Antibody substitutions against an Actinomycetota anti-sigma factor

A methionine at the very start of the chain, with a flexible, nonpolar side chain, marks this site on the target, an anti-sigma factor from Actinomycetota. Much of the remaining site lies on strands that mix charged and nonpolar residues. The binder is an antibody Fv.

Target sequence: MKADEITLTMPRDRAFYTVAHLVLGGLGIRLNLTIENLEDLQLALDAVLERVRETDEVTITLRLKGGEIETAIGPMRDGVGDELEASGGEEVGLRRILDTLVDRVELSPGEGGDWVKLTKAVEVRSE

Starting binder: VH: QITLKESGPTLVKPTQTLTLTCTFSGFSLSTRNVFVSWIRQPPGKALEWLALIDWEDKKLNNPSLKSRLTVTKDTSKNQVVLTMTNMDPVDTATYYCARGYIGEGADYWGQGTLVTVSS VL: DIQMTQSPSSLSTSVGDRVTITCRASQGVDKYLAWYQQKPGKAPKLLIKEAFWRGSGVASRFSGSGSGTDFTFTISSLQPEDVATYFCQQTYSDHFTFGQGTKLEIK

Here is the predicted structure of the unmutated complex.
């Protein structure tokens, strides 16, 4: 038995953010996500994508689990861990942005560098 | 708060059938992609996966133990039950129940119960 | 069944040292490998899932890497409380086999 998972690897260019948004939107329709939850996830994804490592590609993994949607993004540039642990600073930091949009933010070392995982609770409509 | 607890006999005789109950709280076994597994560990030895039952009532058994194992769930009682037939002294072990998500392994474990099989 | 082989079976090293434990699968398991820590008399604790994701509340000195058949678990700077037995488990196939374990001690 296997988890419900979609993996997207795309060029690191902002022009491709729309592709990631379309994939997330398609998954949102399949899972009956509210428009608000989908928009929150798309904004959180954009904030994380601004901080990816300067390589040719970025990888995004989407997974439905336990009434939650998990979005893993990587590899990240150096210093993202410090941004998340600082929980503040001179400007609105990454932690503050993500805390308004998702329920949990995690960081782990992975292939090519650190990876960020965003978790948001979703209301699954029963028929 | 998620908890699991194993209950059942701690001493059985060879050839008898062991029945263990896992009682849990803080999650539902109908939650998408969730499973409850049984794992055992003979004293001083490695962990051995025994069986699981998942959110769709799919059941898997360790093939080396084949038809000796039966796993069932009772969602109204938040319980999973393991039955293991024809017990032998080599089956002496600590038995754990644990919760996990498919693909990730088990993130919450009971404290375990030692089951001794002897005459 | 997919056999999981850990190396070494035991090791003894000093506080502050880097510790590396490997796990090899007899067939490819993609990224679906977990690492557990078990202290005497306690149930195992999940440290790493899907090869490299740390579980909730797991210290950053613990990490994992690998895919397919060859996997590595690392403690970047060994602490006294890390004395335990460590297990890998493939989470890819229906039988979710464990490795035989690696006993870690401090000199």
């Amino acid at each position: 038995m296997k988890a419900d998972e979609i993996t997207l690897t795309m060029p690191r260019d902002r022009a491709f953010y729309t592709v990631a948004h379309l994939v997330l939107g398609g998954l949102g329709i399949r899972l009956n996500l509210t428009i608000e939850n989908l928009e929150d996830l798309q904004l959180a994804l954009d904030a994380v994508l601004e901080r990816v490592r300067e390589t040719d590609e970025v990888t995004i993994t989407l997974r439905l689990k336990g009434g939650e949607i998990e979005t893993a993004i990587g590899p990240m540039r150096d210093g993202v861990g410090d941004e998340l642990e600082a929980s503040g600073g001179e400007e609105v930091g990454l932690r503050r942005i993500l805390d308004t949009l998702v329920d949990r933010v995690e960081l782990s070392p992975g292939e090519g560098g650190d990876w960020v995982k965003l978790t948001k609770a979703v209301e699954v409509r029963s028929e | 708060q998620i908890t699991l607890k194993e209950s059942g006999p701690t001493l059985v005789k060879p050839t008898q059938t062991l029945t263990l109950t896992c009682t849990f709280s803080g999650f539902s076994l109908s939650t998408r992609n969730v499973f409850v597994s049984w794992i055992r560990q003979p004293p001083g030895k490695a962990l051995e996966w025994l069986a699981l039952i998942d959110w769709e009532d799919k059941k898997l058994n360790n093939p080396s133990l084949k038809s000796r194992l039966t796993v069932t769930k009772d969602t109204s009682k938040n319980q999973v039950v393991l039955t293991m037939t024809n017990m032998d002294p080599v089956d002496t072990a600590t038995y754990y129940c644990a919760r996990g998500y498919i693909g990730e392994g088990a993130d919450y474990w009971g404290q375990g119960t030692l089951v001794t099989v002897s005459s | 069944d997919i056999q999981m082989t850990q190396s070494p079976s035991s090791l003894s090293t000093s506080v502050g040292d880097r510790v590396t434990i490997t796990c090899r699968a007899s067939q490819g398991v993609d990224k679906y490998l977990a690492w557990y820590q078990q202290k005497p008399g306690k149930a195992p604790k999940l440290l790493i899932k899907e090869a490299f994701w740390r579980g909730s509340g797991v210290a950053s000195r613990f990490s994992g890497s690998g895919s397919g058949t060859d996997f590595t678990f690392t403690i970047s700077s060994l602490q006294p409380e890390d004395v335990a037995t460590y297990f890998c488990q493939q989470t890819y196939s229906d039988h979710f086999t464990f490795g035989q374990g690696t006993k870690l001690e401090i000199k």

The prefixes H: and L: mark the binder's heavy and light chains, and target residues have no prefix. Numbering is sequential along each chain. Each mutant is compared with the parent sequence, meaning the best design so far. All structures and outcomes here are computed predictions, and none has been tested experimentally.

1. Does predicted binding rise after L:F52K in CDR-L2? Result: No, it falls steeply. The phenylalanine rests against P109, G110 and W115, whereas the lysine mutant cannot be placed reliably on the target. A flexible, charged chain is probably a poor replacement for a ring on this largely nonpolar patch.

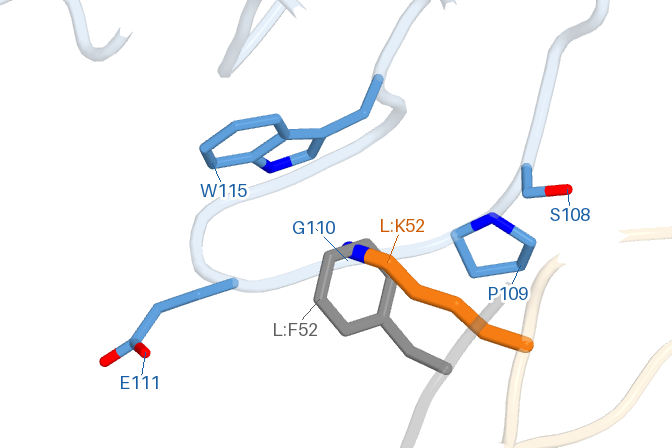
L:F52K near target P109, G110 and W115, with the old side chain gray, the new one orange and target residues blue. Dashes in these pictures mark polar contacts in a single prediction; only those that persist from model to model count as bonds in the text.

2. Say we put L:F52R into the binder instead. Gain, loss or no real change? Result: A predicted loss. Again no dependable arrangement emerges to replace the ring's contacts with P109, G110 and W115. The penalty is smaller than with lysine, perhaps because the flat end of arginine partly imitates a ring.

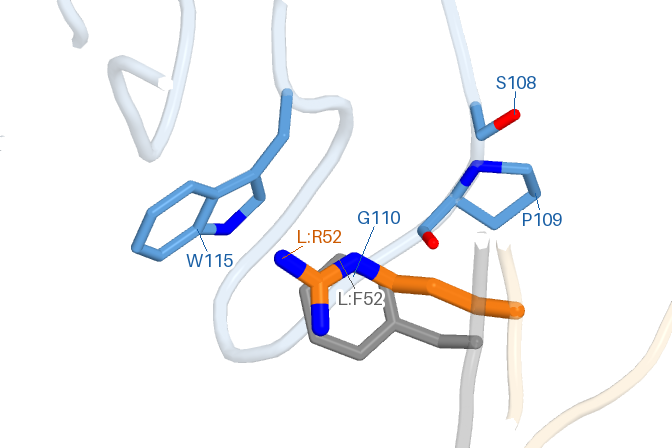
L:F52R beside target S108, P109, G110 and W115.

3. Does L:Y32N/L:K49L reduce the binder's hold on the target? Result: No, the predicted hold is about the same. Framework residue L:K49 lies near the like charges of K65 and K117, and leucine removes that charge without making a lasting contact. In CDR-L1, L:Y32 grazes E5, while asparagine grazes M1. Elsewhere, L:Y92 and L:F96 gain contacts with M1, but H:K58 loses M1 and L:F52 loses P109. These changes may cancel, and neither substitution is kept.

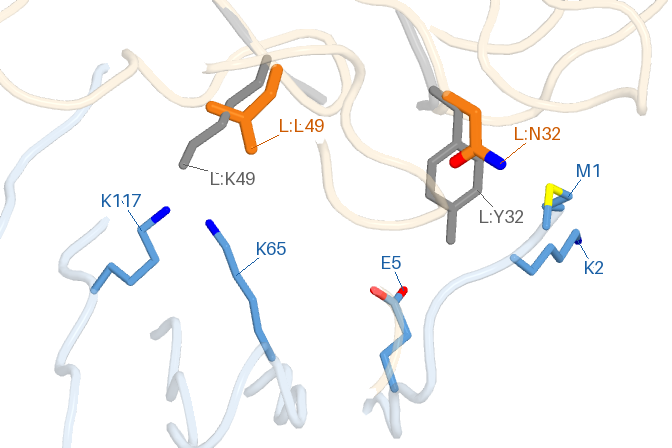
L:Y32N/L:K49L with target M1, E5, K65 and K117.

4. Is L:Y92T in CDR-L3 likely to harm binding? Result: No, it is predicted to be neutral. Tyrosine lies against K2, and the smaller threonine only brushes M1. The ring's contact therefore seems dispensable. The parent sequence stays as it is.

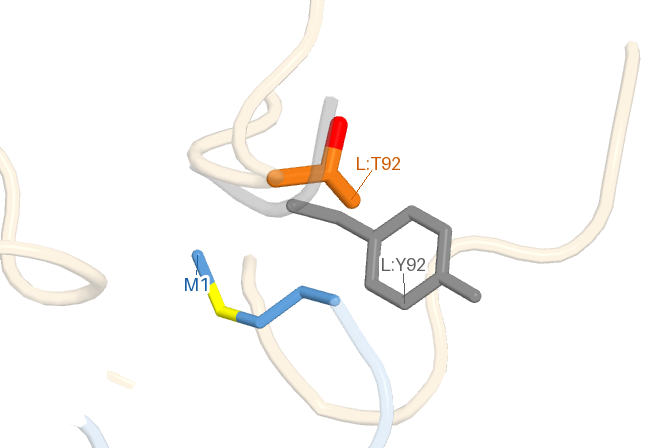
L:Y92T near target M1, with the old binder laid onto the new pose.

5. Does H:N33D in CDR-H1 improve complementarity with the target? Result: Yes, predicted binding improves. Asparagine hydrogen-bonds to the backbone of L64, while aspartate only skims L64 and K65. Elsewhere, L:Y92 gains a hydrogen bond to K2. These contacts do not clearly explain the gain, though a negative charge may suit the basic stretch around R63 and K65. H:N33D enters the parent sequence.

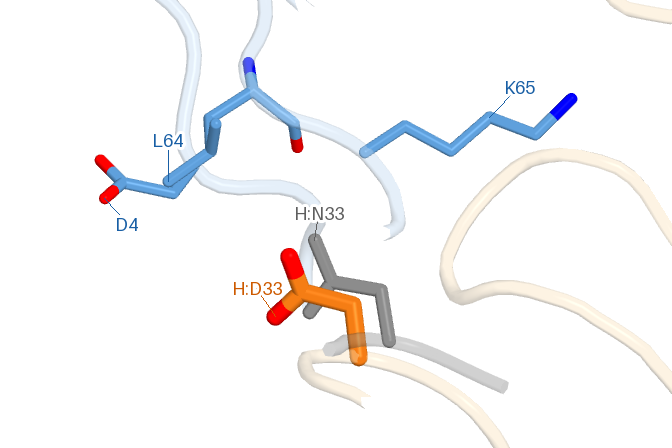
H:N33D with target D4, L64 and K65.

6. Does predicted binding rise after H:E104I in CDR-H3? Result: No, it drops sharply. Glutamate lies against R63 and K65 and forms salt bridges with both, despite the nearby negative charge of E70. With isoleucine, the modelled complex is uncertain. A hydrocarbon side chain cannot pair with those positive charges, which probably accounts for the loss.

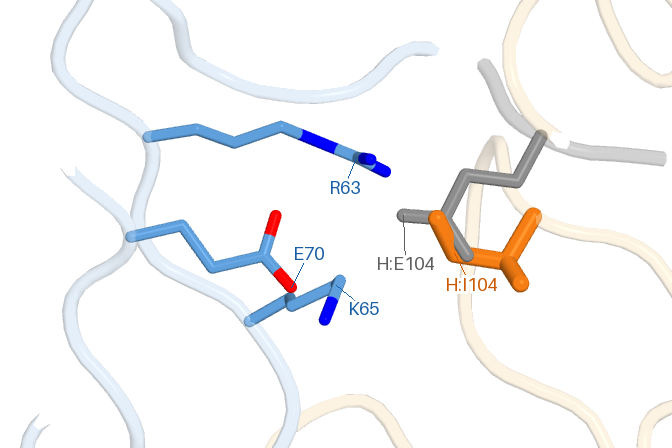
H:E104I with target R63, K65 and E70.

7. Suppose the binder carries L:F52V. Gain, loss or no real change? Result: A large predicted loss. Valine keeps the position nonpolar, yet the mutant finds no convincing fit. Hydrophobicity alone appears insufficient, as a short, branched side chain probably cannot cover P109, G110 and W115 the way the ring does.

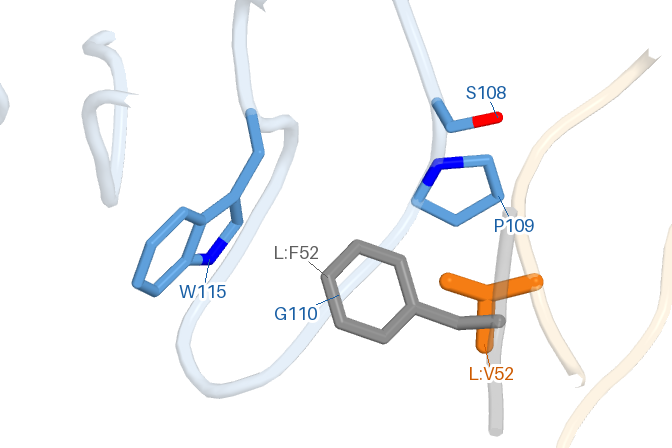
L:F52V beside target S108, P109, G110 and W115.

8. Does L:E50R in CDR-L2 loosen the hold on the target? Result: Yes, the predicted hold is greatly reduced. Glutamate forms a salt bridge with R63, although it also sits near E5. The arginine mutant has no trustworthy placement. Reversing the charge presumably turns attraction to R63 into repulsion, outweighing any relief near E5.

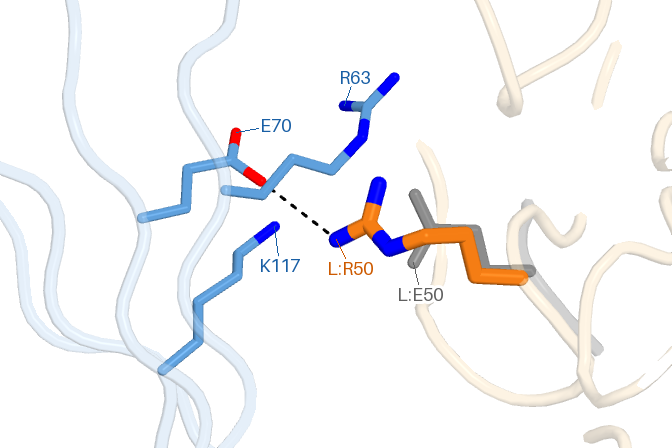
L:E50R with target R63, E70 and K117.

9. Is H:R32I in CDR-H1 likely to harm binding? Result: No, it is predicted to be highly beneficial. In the parent sequence, arginine simply leans on L64. Isoleucine keeps that contact and adds a backbone-to-backbone hydrogen bond with G66, while neighbouring H:D33 gains a salt bridge with R63. A compact nonpolar residue may seat the loop better against the leucine. The gain comes despite lost hydrogen bonds from L:Y32 to E5, L:Y92 to K2 and L:D94 to M1. H:R32I is carried forward.

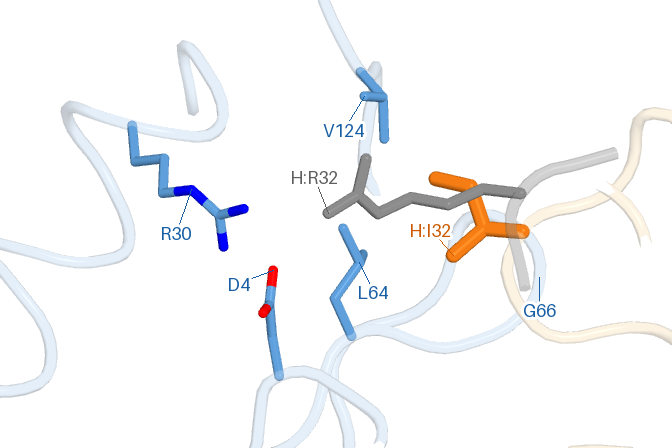
H:R32I among target D4, R30, L64 and G66.

10. Does L:T91V/L:F96L in CDR-L3 improve the fit at the interface? Result: Yes, modelled binding improves. L:T91 has no persistent contact, but valine forms a backbone-to-backbone hydrogen bond with M1, as L:Y92 and L:S93 now do too. The leucine, like L:F96 before it, only brushes M1. Meanwhile H:I102 loses K2 and L:F52 loses P109. The pair may help the loop settle around the target's N-terminus, but neither substitution can be credited alone. Both join the parent sequence.

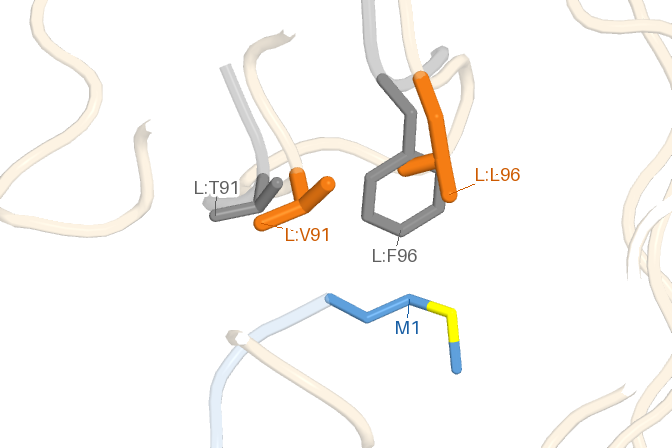
L:T91V/L:F96L near target M1.

11. Does predicted binding rise after H:D54T/H:Y101S? Result: No, it falls a long way. H:D54 in CDR-H2 grazes M1, and H:Y101 in CDR-H3 lies across K65 and G66. Neither replacement keeps a stable contact. H:I32 also leaves L64, and R63 loses its salt bridge to H:D33 and its hydrogen bond to the H:I102 backbone. The missing ring is a plausible cause, though this mutant cannot separate the two substitutions.

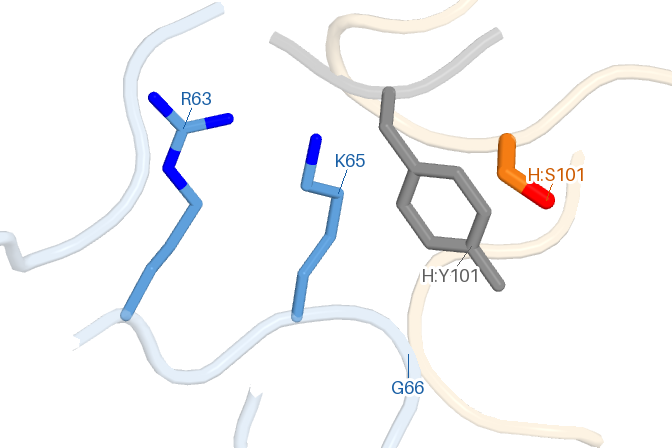
H:Y101S with target R63, K65 and G66.

12. Say we introduce H:E104D. Gain, loss or no real change? Result: A large predicted loss. Aspartate retains the salt bridges with R63 and K65 and still rests on K65, and L:F52 even regains P109. The contacts therefore do not explain the result. Taken with the isoleucine mutant, it suggests that this position needs the reach of glutamate as well as its charge.

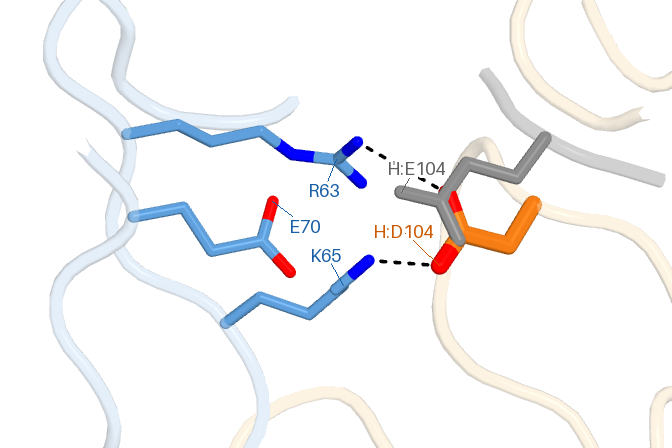
H:E104D with target R63, K65 and E70.

13. Does L:R54T in CDR-L2 weaken the binder's hold? Result: Yes, the predicted hold is reduced. Arginine hydrogen-bonds to the backbone of L107, and its own backbone bonds to S108. Threonine makes only glancing contact with E106 and S108, probably being too short to reach L107. L:F52 picks up S108 and P109, and L:W53 trades A72 for E106, apparently without making up the difference.

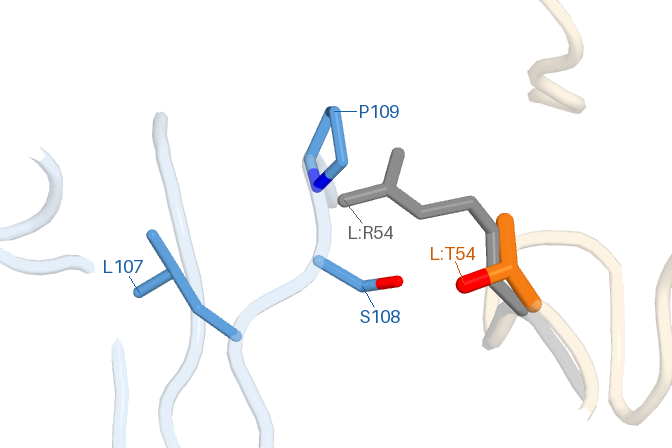
L:R54T beside target L107, S108 and P109.

14. Is L:D94V in CDR-L3 likely to harm binding? Result: Yes, it is predicted to be very harmful. Aspartate has only a marginal contact with M1 and valine has no steady one, so the local change explains little. Farther away, H:I32 loses L64, H:L60 loses M1 and H:D33 loses its salt bridge with R63. L:K31 comes near the like charge of R63, although L:E50 gains a salt bridge with K65. The aspartate may help set how the whole binder sits.

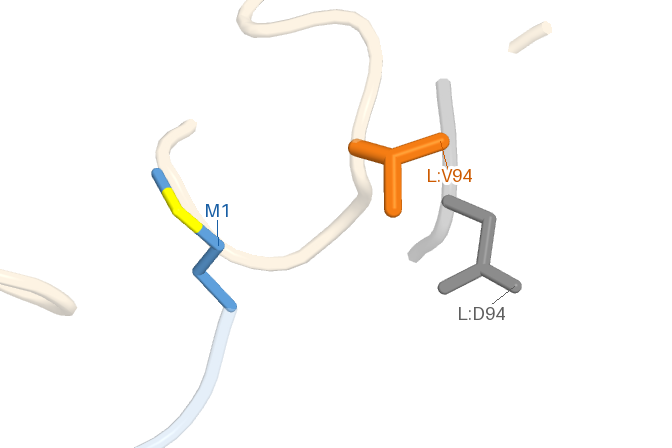
L:D94V near target M1.

15. Does H:Y101G improve complementarity with the target? Result: No, predicted binding worsens greatly. Glycine gives up the tyrosine's packing against K65 and G66. As in the mutant carrying serine here, H:I32 loses L64, H:D33 and H:I102 lose their bonds to R63, and L:E50 approaches the like charge of E70. New contacts with M1 from H:F35 and H:G103 do not compensate. This single substitution suggests that the ring also supports the contacts around it.

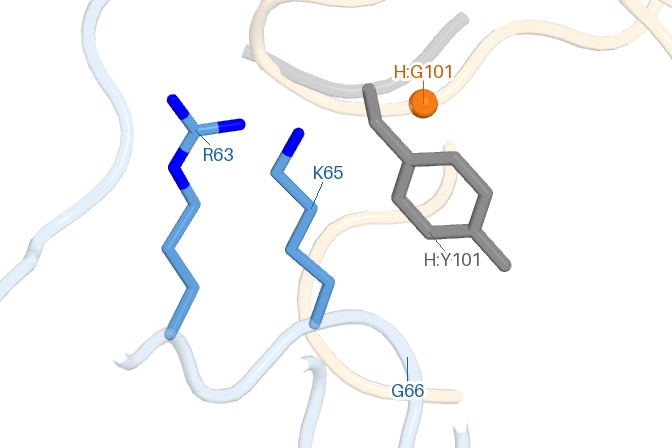
H:Y101G with target R63, K65 and G66.

16. Does predicted binding rise after H:D54N/L:F52Y? Result: No, it falls markedly. Asparagine loses the faint contact of H:D54 with M1. Tyrosine keeps G110 and adds P109 and a backbone hydrogen bond to S108, but leaves W115. L:W53 exchanges A72 for E106 and L107, and L:R54 loses its bond to S108. The added hydroxyl may displace CDR-L2, though either substitution could be responsible for the loss.

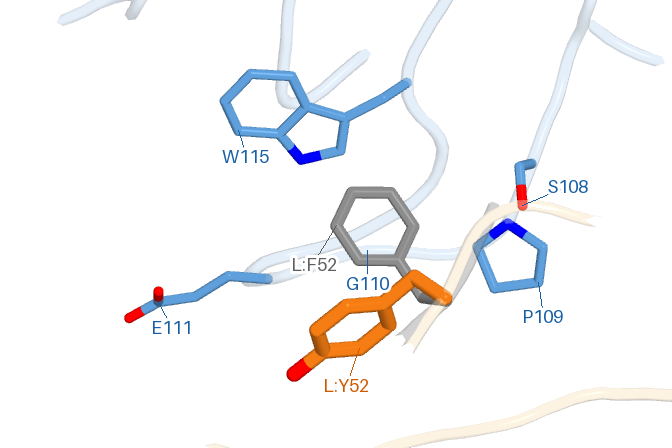
L:F52Y beside target S108, P109, G110 and W115.

The best design overall carries H:R32I/H:N33D/L:T91V/L:F96L. It is predicted to bind far better than the starting binder, and its interface is modelled with confidence.

Final binder: VH: QITLKESGPTLVKPTQTLTLTCTFSGFSLSTIDVFVSWIRQPPGKALEWLALIDWEDKKLNNPSLKSRLTVTKDTSKNQVVLTMTNMDPVDTATYYCARGYIGEGADYWGQGTLVTVSS VL: DIQMTQSPSSLSTSVGDRVTITCRASQGVDKYLAWYQQKPGKAPKLLIKEAFWRGSGVASRFSGSGSGTDFTFTISSLQPEDVATYFCQQVYSDHLTFGQGTKLEIK

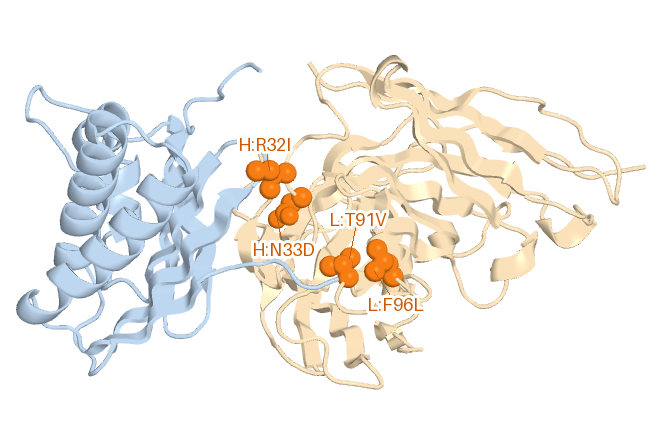
The whole final complex, with the target pale blue, the binder pale orange and side chains that differ from the start as orange spheres.

Against this target, the predictions favor acidic side chains around R63 and K65: glutamate at H:104 and L:50, and aspartate at H:33. Next to these, they favor a nonpolar isoleucine at H:32 against L64 and a tyrosine ring at H:101 over K65 and G66. In CDR-L2, they prefer phenylalanine at L:52 against G110 and W115, and arginine at L:54 for the backbone of L107. L:W53 packs broadly across the strands, though no mutant tests it. Around M1, they favor valine at L:91 together with leucine at L:96, which accompany backbone hydrogen bonding from CDR-L3, and they favor keeping L:D94 despite its slight contact.

The predictions argue against shortening or neutralizing H:E104, reversing the charge of L:E50, removing the ring of H:Y101, or putting a basic or small residue at L:52. L:Y92T and the pair L:Y32N/L:K49L are tolerated, but bring no expected gain in binding.